Sequence variants of a nanobody designed against NESP55

The target is neuroendocrine-specific Golgi family protein P55 (NESP55).

Target sequence: MREFLVSFHKVVSDDTGHDHRVLQQSVLVRADSNAAALVEAKTLFCRQRGIGDWSLRADTCDIAEIADLAA

Starting nanobody sequence: EVQLLESGGGEVQPGGSLRLSCAASGFTFSSAHLSWYRQAPGKQREWVSTILSAGVTIYAESVKGRFTISRDNAKNTLYLQMSSLRAEDTAVYYCAKAKGRTIVIGPGARTEYYWGQGTLVTVKP

Predicted starting complex, target first:
């Protein structure tokens, strides 16, 4: 089983007009693939917020495998 | 049995620094993902920072650039170095280890944790 960090951010503009990514949630998921990890993380993100589509509460969803982040 | 024991809290002036420690036992420390939370009087417990087993660190926006989470796997100890402390940082700080395989990190996250007893940090106005 591989371990993935799936992160959800909102993009917000600051007072100078530059965009910032503000973390909404990260999920550590053990899965056999990127695709499986994304499905589990998106499902959990939605369930915790009572919504049907993750893009209602986040602008981006990013995935990284933990072994690659440690490198 | 999972045990987490925080220490290092105390009173400090604004702009001051403290280092918190969390001595851990009852699990394989080096493979664990560990977090700090805090709870101010009358408020809900708030996520502060997480360090993954691989050493990746994640911080709440309110503490970025001021707090540093670290771990010492040889000593089974988690640390939180706090700098540039403000009155709003006054809280009981808790060390936490997630119970389940899927771990939710960040503001408003709902994960079941093992908790320490906490250590009080007071930043005098």

All structures and binding outcomes described here come from prediction, and none has been measured.

When R110K is modelled in the binder's CDR3, the complex with the target is predicted to be stabilized. The arginine's backbone hydrogen bonds to target Q48, and lysine keeps this bond while also packing against that helical residue. Binder V104 gains contact with target V27, although binder H33 and T102 lose their hydrogen bonds to target E3 and E40, respectively, and binder A54 loosens from target A70. The closer fit at Q48 may outweigh these losses. This mutant becomes the working design, the sequence on which further mutations are made.

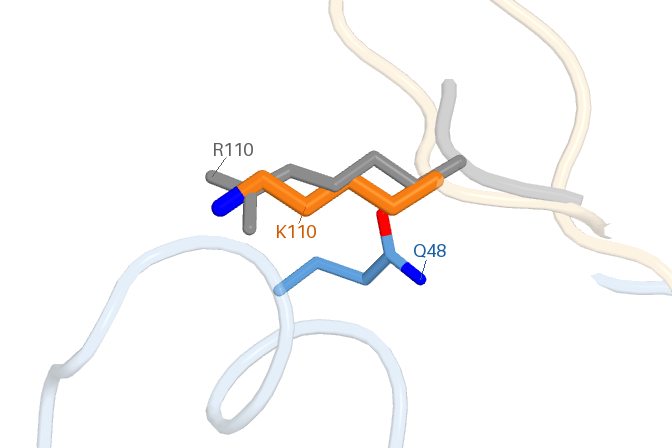
R110K is shown beside target Q48, with the old side chain in gray, the new one in orange and the target residue in blue. In every panel, a dashed line is a polar contact in that particular model; the text goes by what most predictions agree on, which may be fewer bonds.

Predicted affinity after T102I stands below that of the working design. This CDR3 threonine only grazes target L28, E40 and L44, whereas isoleucine presses against E40, a plausibly poor pairing of hydrocarbon and carboxylate. Binder H33 and A54 gain contacts, but binder I58 loses its packing on target L5, as does binder V104 on target V27 and Q48. Threonine is retained.

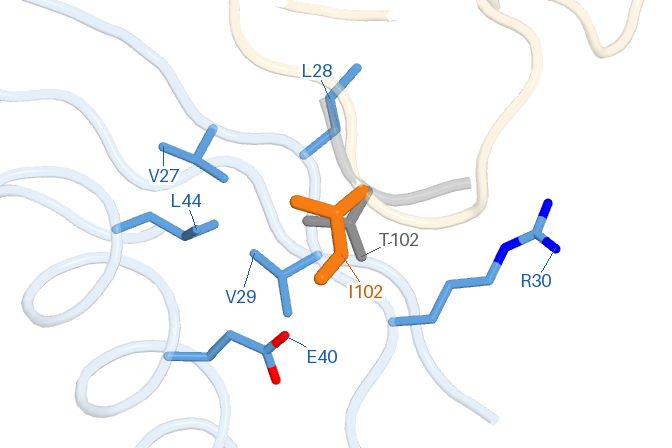
T102I is shown among target V27, L28, V29, R30, E40 and L44.

The I105Q mutant, built from the working design, is predicted to be much the weaker binder. In CDR3, I105 forms a backbone-to-backbone hydrogen bond with S26 of a target strand and rests against the same residue. With glutamine, the binder cannot be placed reliably, so there are no new contacts to compare. A branched, nonpolar side chain may be needed to support this strand pairing, and isoleucine stays.

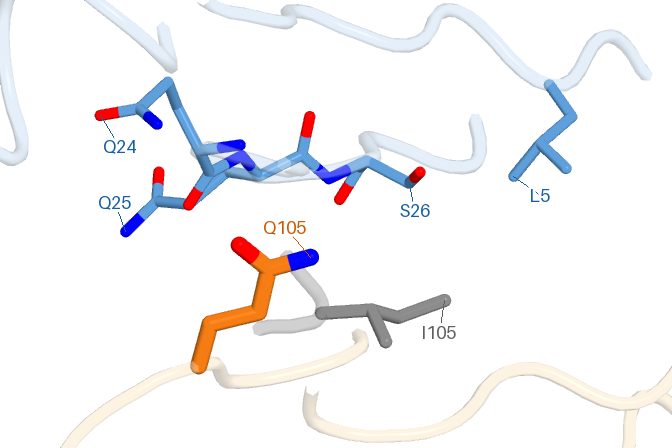
I105Q is laid onto the earlier design's pose, near target L5, Q24, Q25 and S26.

The CDR3 mutation P107Y is predicted to give a far worse binder. Proline lies lightly against target L23, Q24 and Q25, and the tyrosine mutant has no trustworthy bound arrangement. Since the original contacts are so slight, proline may matter chiefly because its ring restricts the shape of the loop. The mutation is not kept.

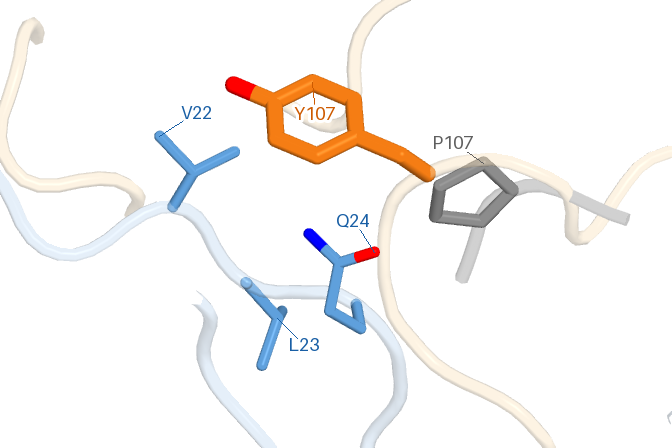
P107Y is shown with target V22, L23 and Q24.

The T102W mutant is expected to bind the target far worse. Where threonine makes only glancing contact, tryptophan lies against target E40 and L44. Binder P107 gains packing on target L23, but binder V104 again loses target V27. Both larger, hydrophobic replacements at position 102 thus add local contact at a cost to V104, which suggests that bulk here disturbs the neighbouring stretch of CDR3. The working design is unchanged.

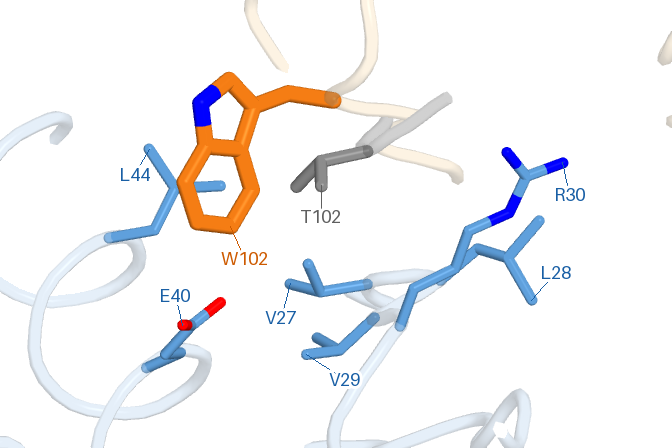
T102W is shown among target V27, L28, V29, R30, E40 and L44.

The main point about G100S and R101S, made together in CDR3, is that they strengthen the predicted interaction. Position 100 has no persistent target contact as either glycine or serine. R101, however, lies against target R30, bringing like charges together, whereas S101 only brushes target E3, L28 and R30. Relief of this repulsion is a reasonable explanation, but serine at 100 could also steady the loop, and neither mutation is tested alone. Both enter the working design.

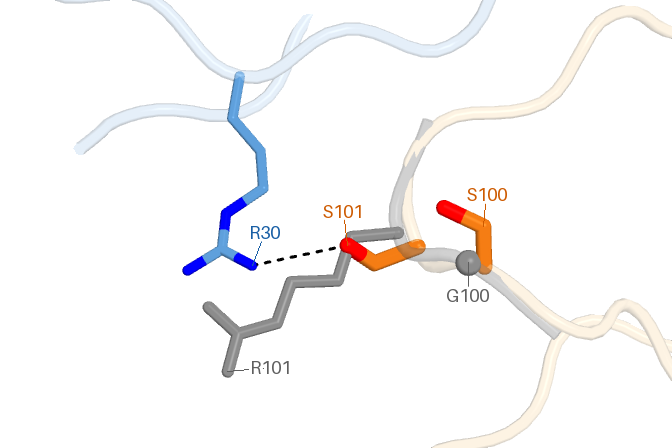
G100S and R101S are shown with target R30.

When I103P is modelled, the complex is predicted to be greatly destabilized. I103 of CDR3 packs against target L28 and pairs with it through a main-chain hydrogen bond, while the proline mutant yields no dependable pose. Proline lacks an amide hydrogen and fits poorly within a strand, so it probably breaks this pairing. Isoleucine is retained.

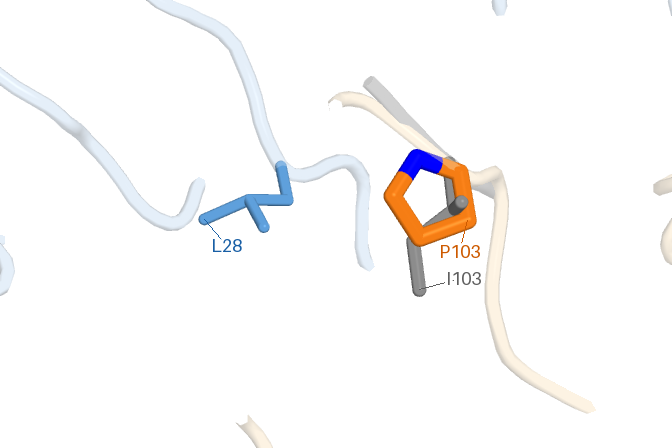
I103P is laid onto the earlier design's pose, beside target L28.

Computed affinity after A109G stands far below that of the working design. This CDR3 alanine has marginal contact with target Q25 and Q48, and glycine with Q48 alone. Binder P107 gains packing on target Q24 but loses the backbone hydrogen bond it now makes to Q25, and binder V104 parts from target V27. Glycine's flexibility may let the loop slip, and the mutation is set aside.

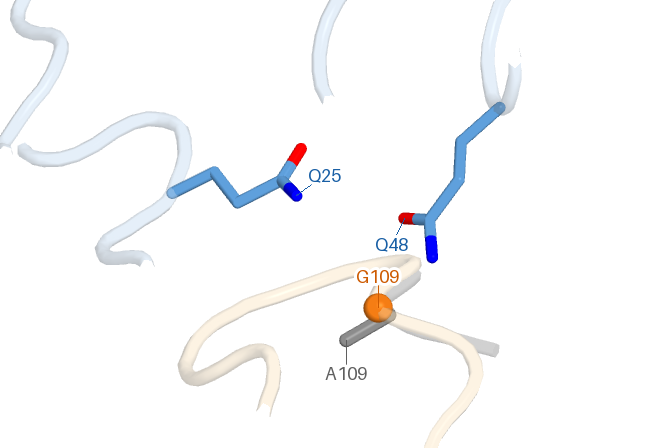
A109G is shown with target Q25 and Q48.

Built from the same working design, the A54M mutant is by far the weaker binder in the prediction. This CDR2 alanine scarcely reaches target I66 and A70, whereas methionine packs against I66, and binder K110 adds a hydrogen bond to the backbone of target Q48. These apparent gains do not explain the result. Alanine stays.

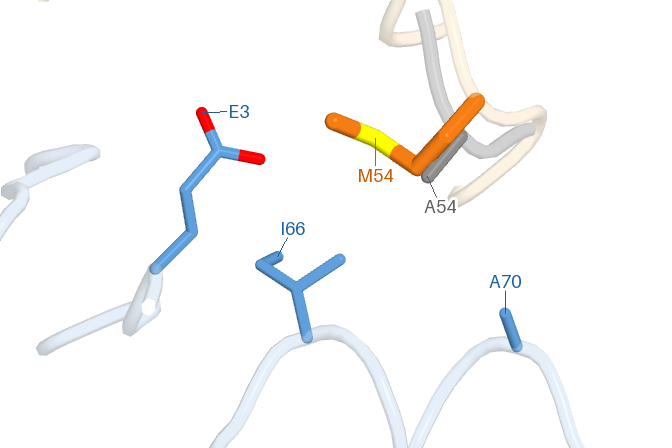
A54M is shown with target E3, I66 and A70.

For I105T, the prediction is a much worse binder. Threonine preserves the main-chain pairing with target S26 but replaces isoleucine's packing with further hydrogen bonds to that residue. Binder V56 gains contact with target A70, while the backbones of binder P107 and K110 lose their bonds to target Q25 and Q48. Taken with I105Q, this suggests that polar groups cannot substitute for nonpolar packing here, even when they find partners. The mutation is dropped.

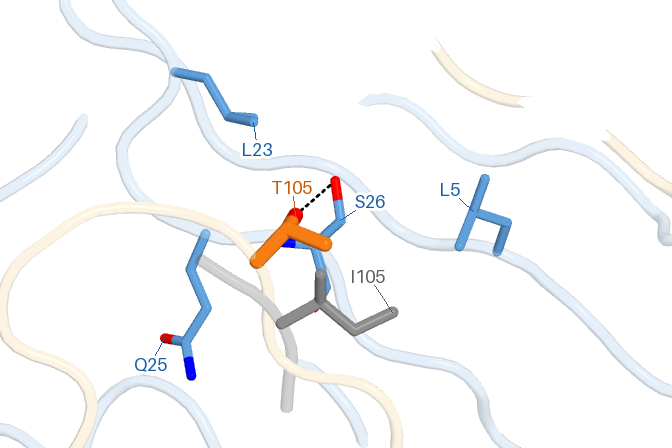
I105T is shown with target L5, L23, Q25 and S26.

The L52V mutant is expected to bind the target better. Both leucine and valine at this CDR2 position rest on target L28. With valine, nearby binder V56 gains packing on target I66 and A70, and binder K110 gains a hydrogen bond to the backbone of target Q48. The shorter side chain may let CDR2 settle against the target's helical residues without giving up its own hydrophobic contact. L52V joins the working design.

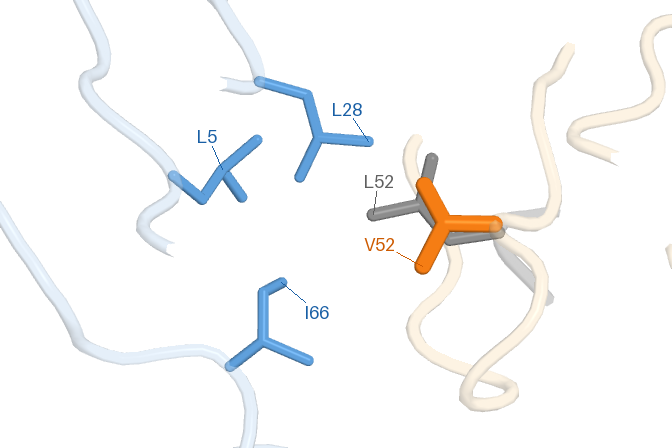
L52V is shown with target L5, L28 and I66.

The essential effect of I58G is to weaken the predicted interaction greatly. I58 in CDR2 packs against L5 of a target strand, while glycine makes no lasting contact, and binder T102 also loses its packing on target V29. Removing the side chain probably leaves a hydrophobic patch uncovered. Isoleucine is kept.

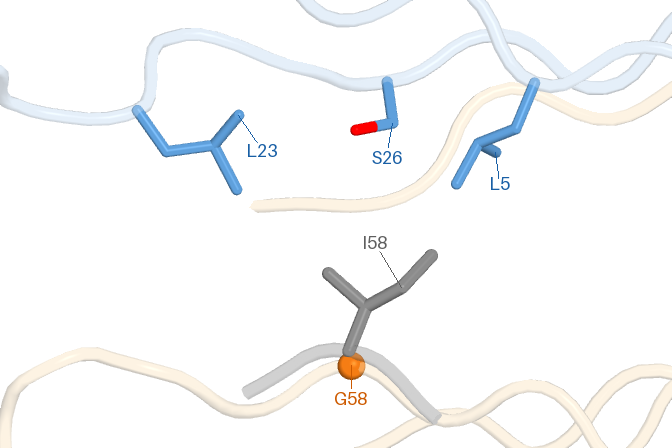
I58G is shown with target L5, L23 and S26.

When I58W is modelled, the complex is predicted to be strongly destabilized. Tryptophan keeps the contact with target L5 and adds packing and a hydrogen bond at target S26. However, binder framework residue W47 loses target L23, binder T102 loses target V29, and binder P107 loses its backbone bond to target Q25. The large ring appears to win its contacts by displacing others, so it is not carried forward.

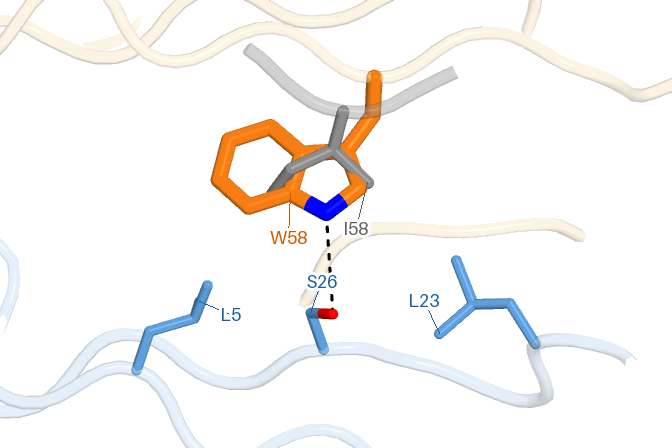
I58W is shown with target L5, L23 and S26.

Predicted affinity after the paired mutations S101A and P107G stands far below that of the working design. Alanine packs on target R30, which serine only skims, while glycine loses proline's backbone bond to target Q25 and just grazes Q25 and Q48. Binder H33 and I105 gain hydrogen bonds to target E3 and Q25, but binder V104 leaves target V27 and Q48, and the backbone of binder K110 no longer bonds to Q48. A loop loosened by losing proline would agree with P107Y, although the effects of the two mutations cannot be separated. Neither is kept.

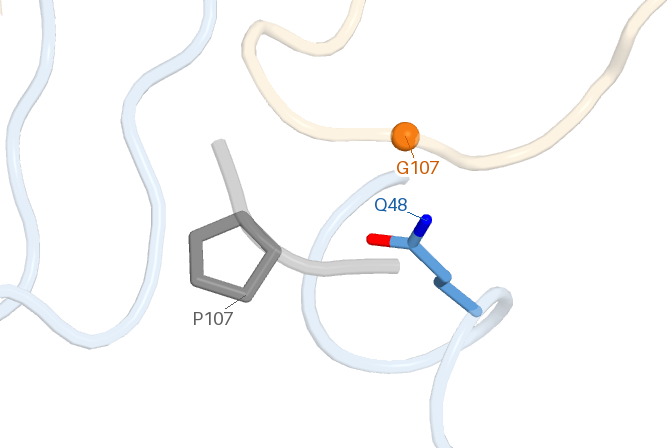
P107G is shown near target Q48, with the old binder laid onto the new pose.

The V104T mutant, made from the working design, is computed to be a much weaker binder. Threonine resembles valine in shape and touches the same target residues, Q25, V27 and Q48. Elsewhere in CDR3, T102 loses target V29, and the backbones of P107 and K110 lose their bonds to target Q25 and Q48. A hydroxyl is probably costly to bury in this site between target strand and helix. Valine stays.

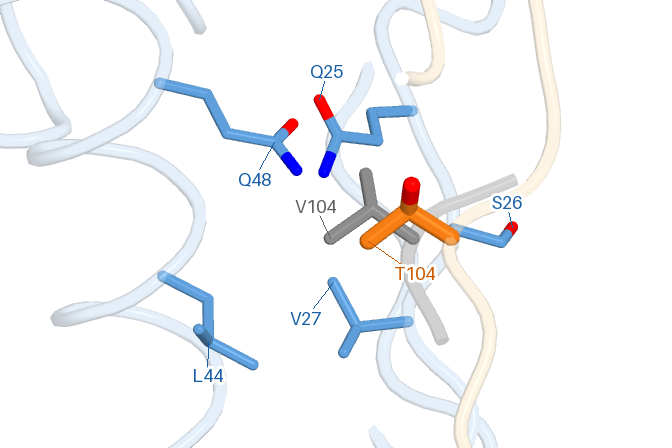
V104T is shown among target Q25, S26, V27, L44 and Q48.

T111S is predicted to produce a far worse binder. This CDR3 threonine hardly meets target Q48, yet the serine mutant cannot be positioned with confidence. The contacts do not account for so large an effect, though threonine's branching may help to shape the loop. The mutation is discarded.

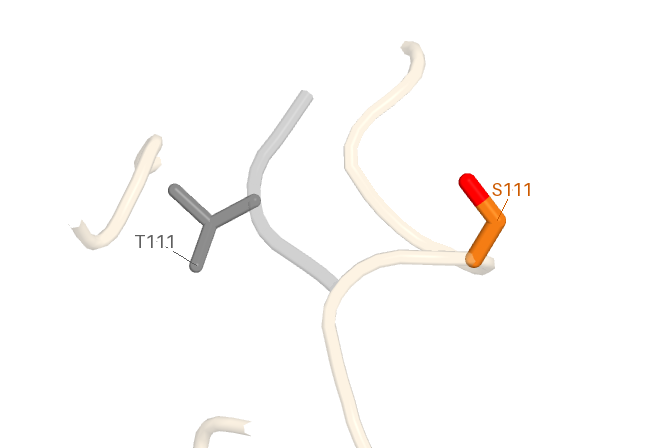
T111S is laid onto the earlier design's pose, with no target residue close enough to be drawn.

The K99R mutant is expected to bind the target about equally well. Neither lysine nor arginine at this CDR3 position holds a stable contact with the target, and the positive charge is conserved, which is consistent with a neutral change. The working design keeps lysine.

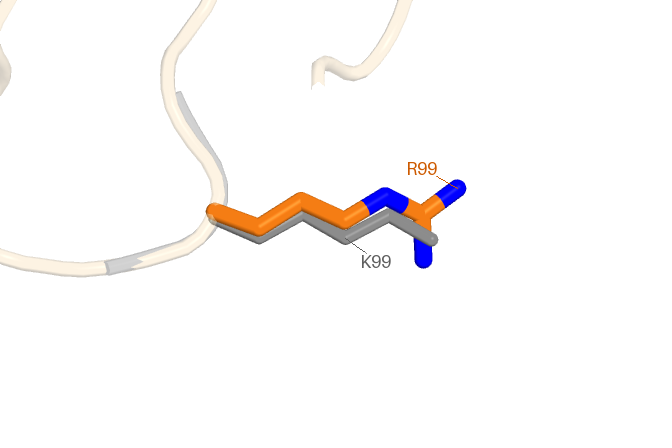
K99R is shown with no target residue close enough to be drawn.

What matters about I58F is that it sharply weakens the modelled interaction. Phenylalanine packs on target L5 as isoleucine does, and binder V52 and A54 gain contact with target I66, but binder W47 is separated from target L23, as it is with tryptophan. Together with the glycine mutant, this suggests that position 58 must be large enough to reach L5 yet small enough to leave W47 in place. Isoleucine is retained.

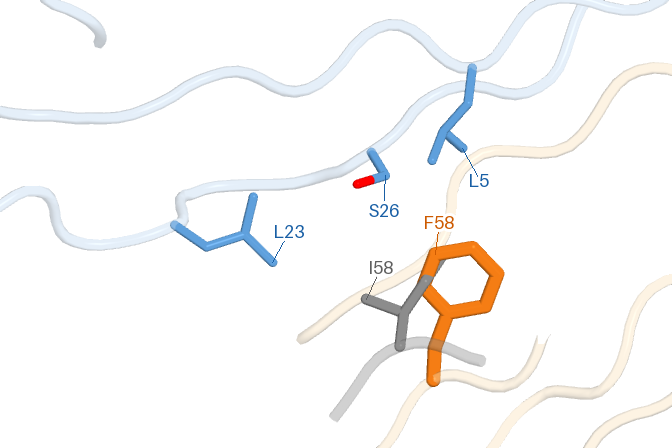
I58F is shown with target L5, L23 and S26.

When K110I is modelled, the predicted stability of the complex is essentially unaffected. Isoleucine keeps the backbone hydrogen bond and the packing at target Q48, losing only the bond from the lysine side chain to that residue's backbone. Packing on Q48, which lysine and isoleucine share and the original arginine lacks, therefore seems to matter more than charge. Lysine remains in the working design.

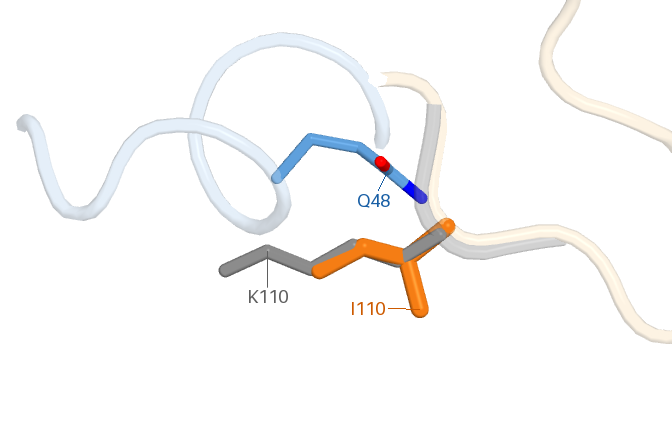
K110I is shown beside target Q48.

The best design of the series carries L52V, G100S, R101S and K110 in place of R110. It is predicted to bind far better than the starting nanobody, and its interface is modelled with confidence.

Final sequence: EVQLLESGGGEVQPGGSLRLSCAASGFTFSSAHLSWYRQAPGKQREWVSTIVSAGVTIYAESVKGRFTISRDNAKNTLYLQMSSLRAEDTAVYYCAKAKSSTIVIGPGAKTEYYWGQGTLVTVKP

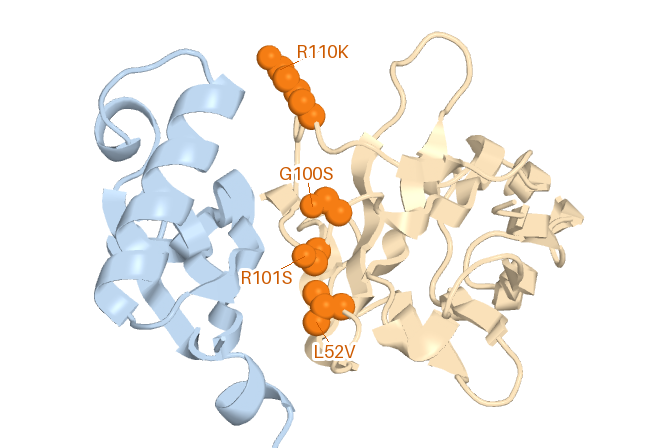
The whole final complex is shown with the target in pale blue, the binder in pale orange and the side chains that differ from the start as orange spheres.

The predictions favour a binder whose CDR3 runs alongside a target strand, with binder I103 and I105 pairing through their backbones with target L28 and S26. Between them, binder V104 packs against target Q25, V27 and Q48. Branched, nonpolar side chains suit this segment, whereas proline at 103 and polar residues at 104 or 105 are strongly disfavoured. Further along the loop, binder P107 bonds to target Q25, and position 110 holds target Q48 about equally well as lysine or isoleucine. The models favour keeping binder P107, A109 and T111, possibly for the shape they give the loop. They also favour serines at binder positions 100 and 101, tested only as a pair, which leave no positive charge at 101 to face target R30, and threonine over a larger hydrophobic residue at 102.

Outside CDR3, the predictions favour moderately sized aliphatic side chains in CDR2: V52 on target L28, V56 on target I66, L69 and A70, and I58 on target L5. Binder H33 and W47 complete the surface against target L28 and L23. Methionine at binder position 54 and either glycine or a large aromatic ring at 58 are best avoided. Added bulk often makes a new local contact while lowering predicted affinity, so the favoured side chains are those that fill their own sites and leave the neighbouring contacts intact.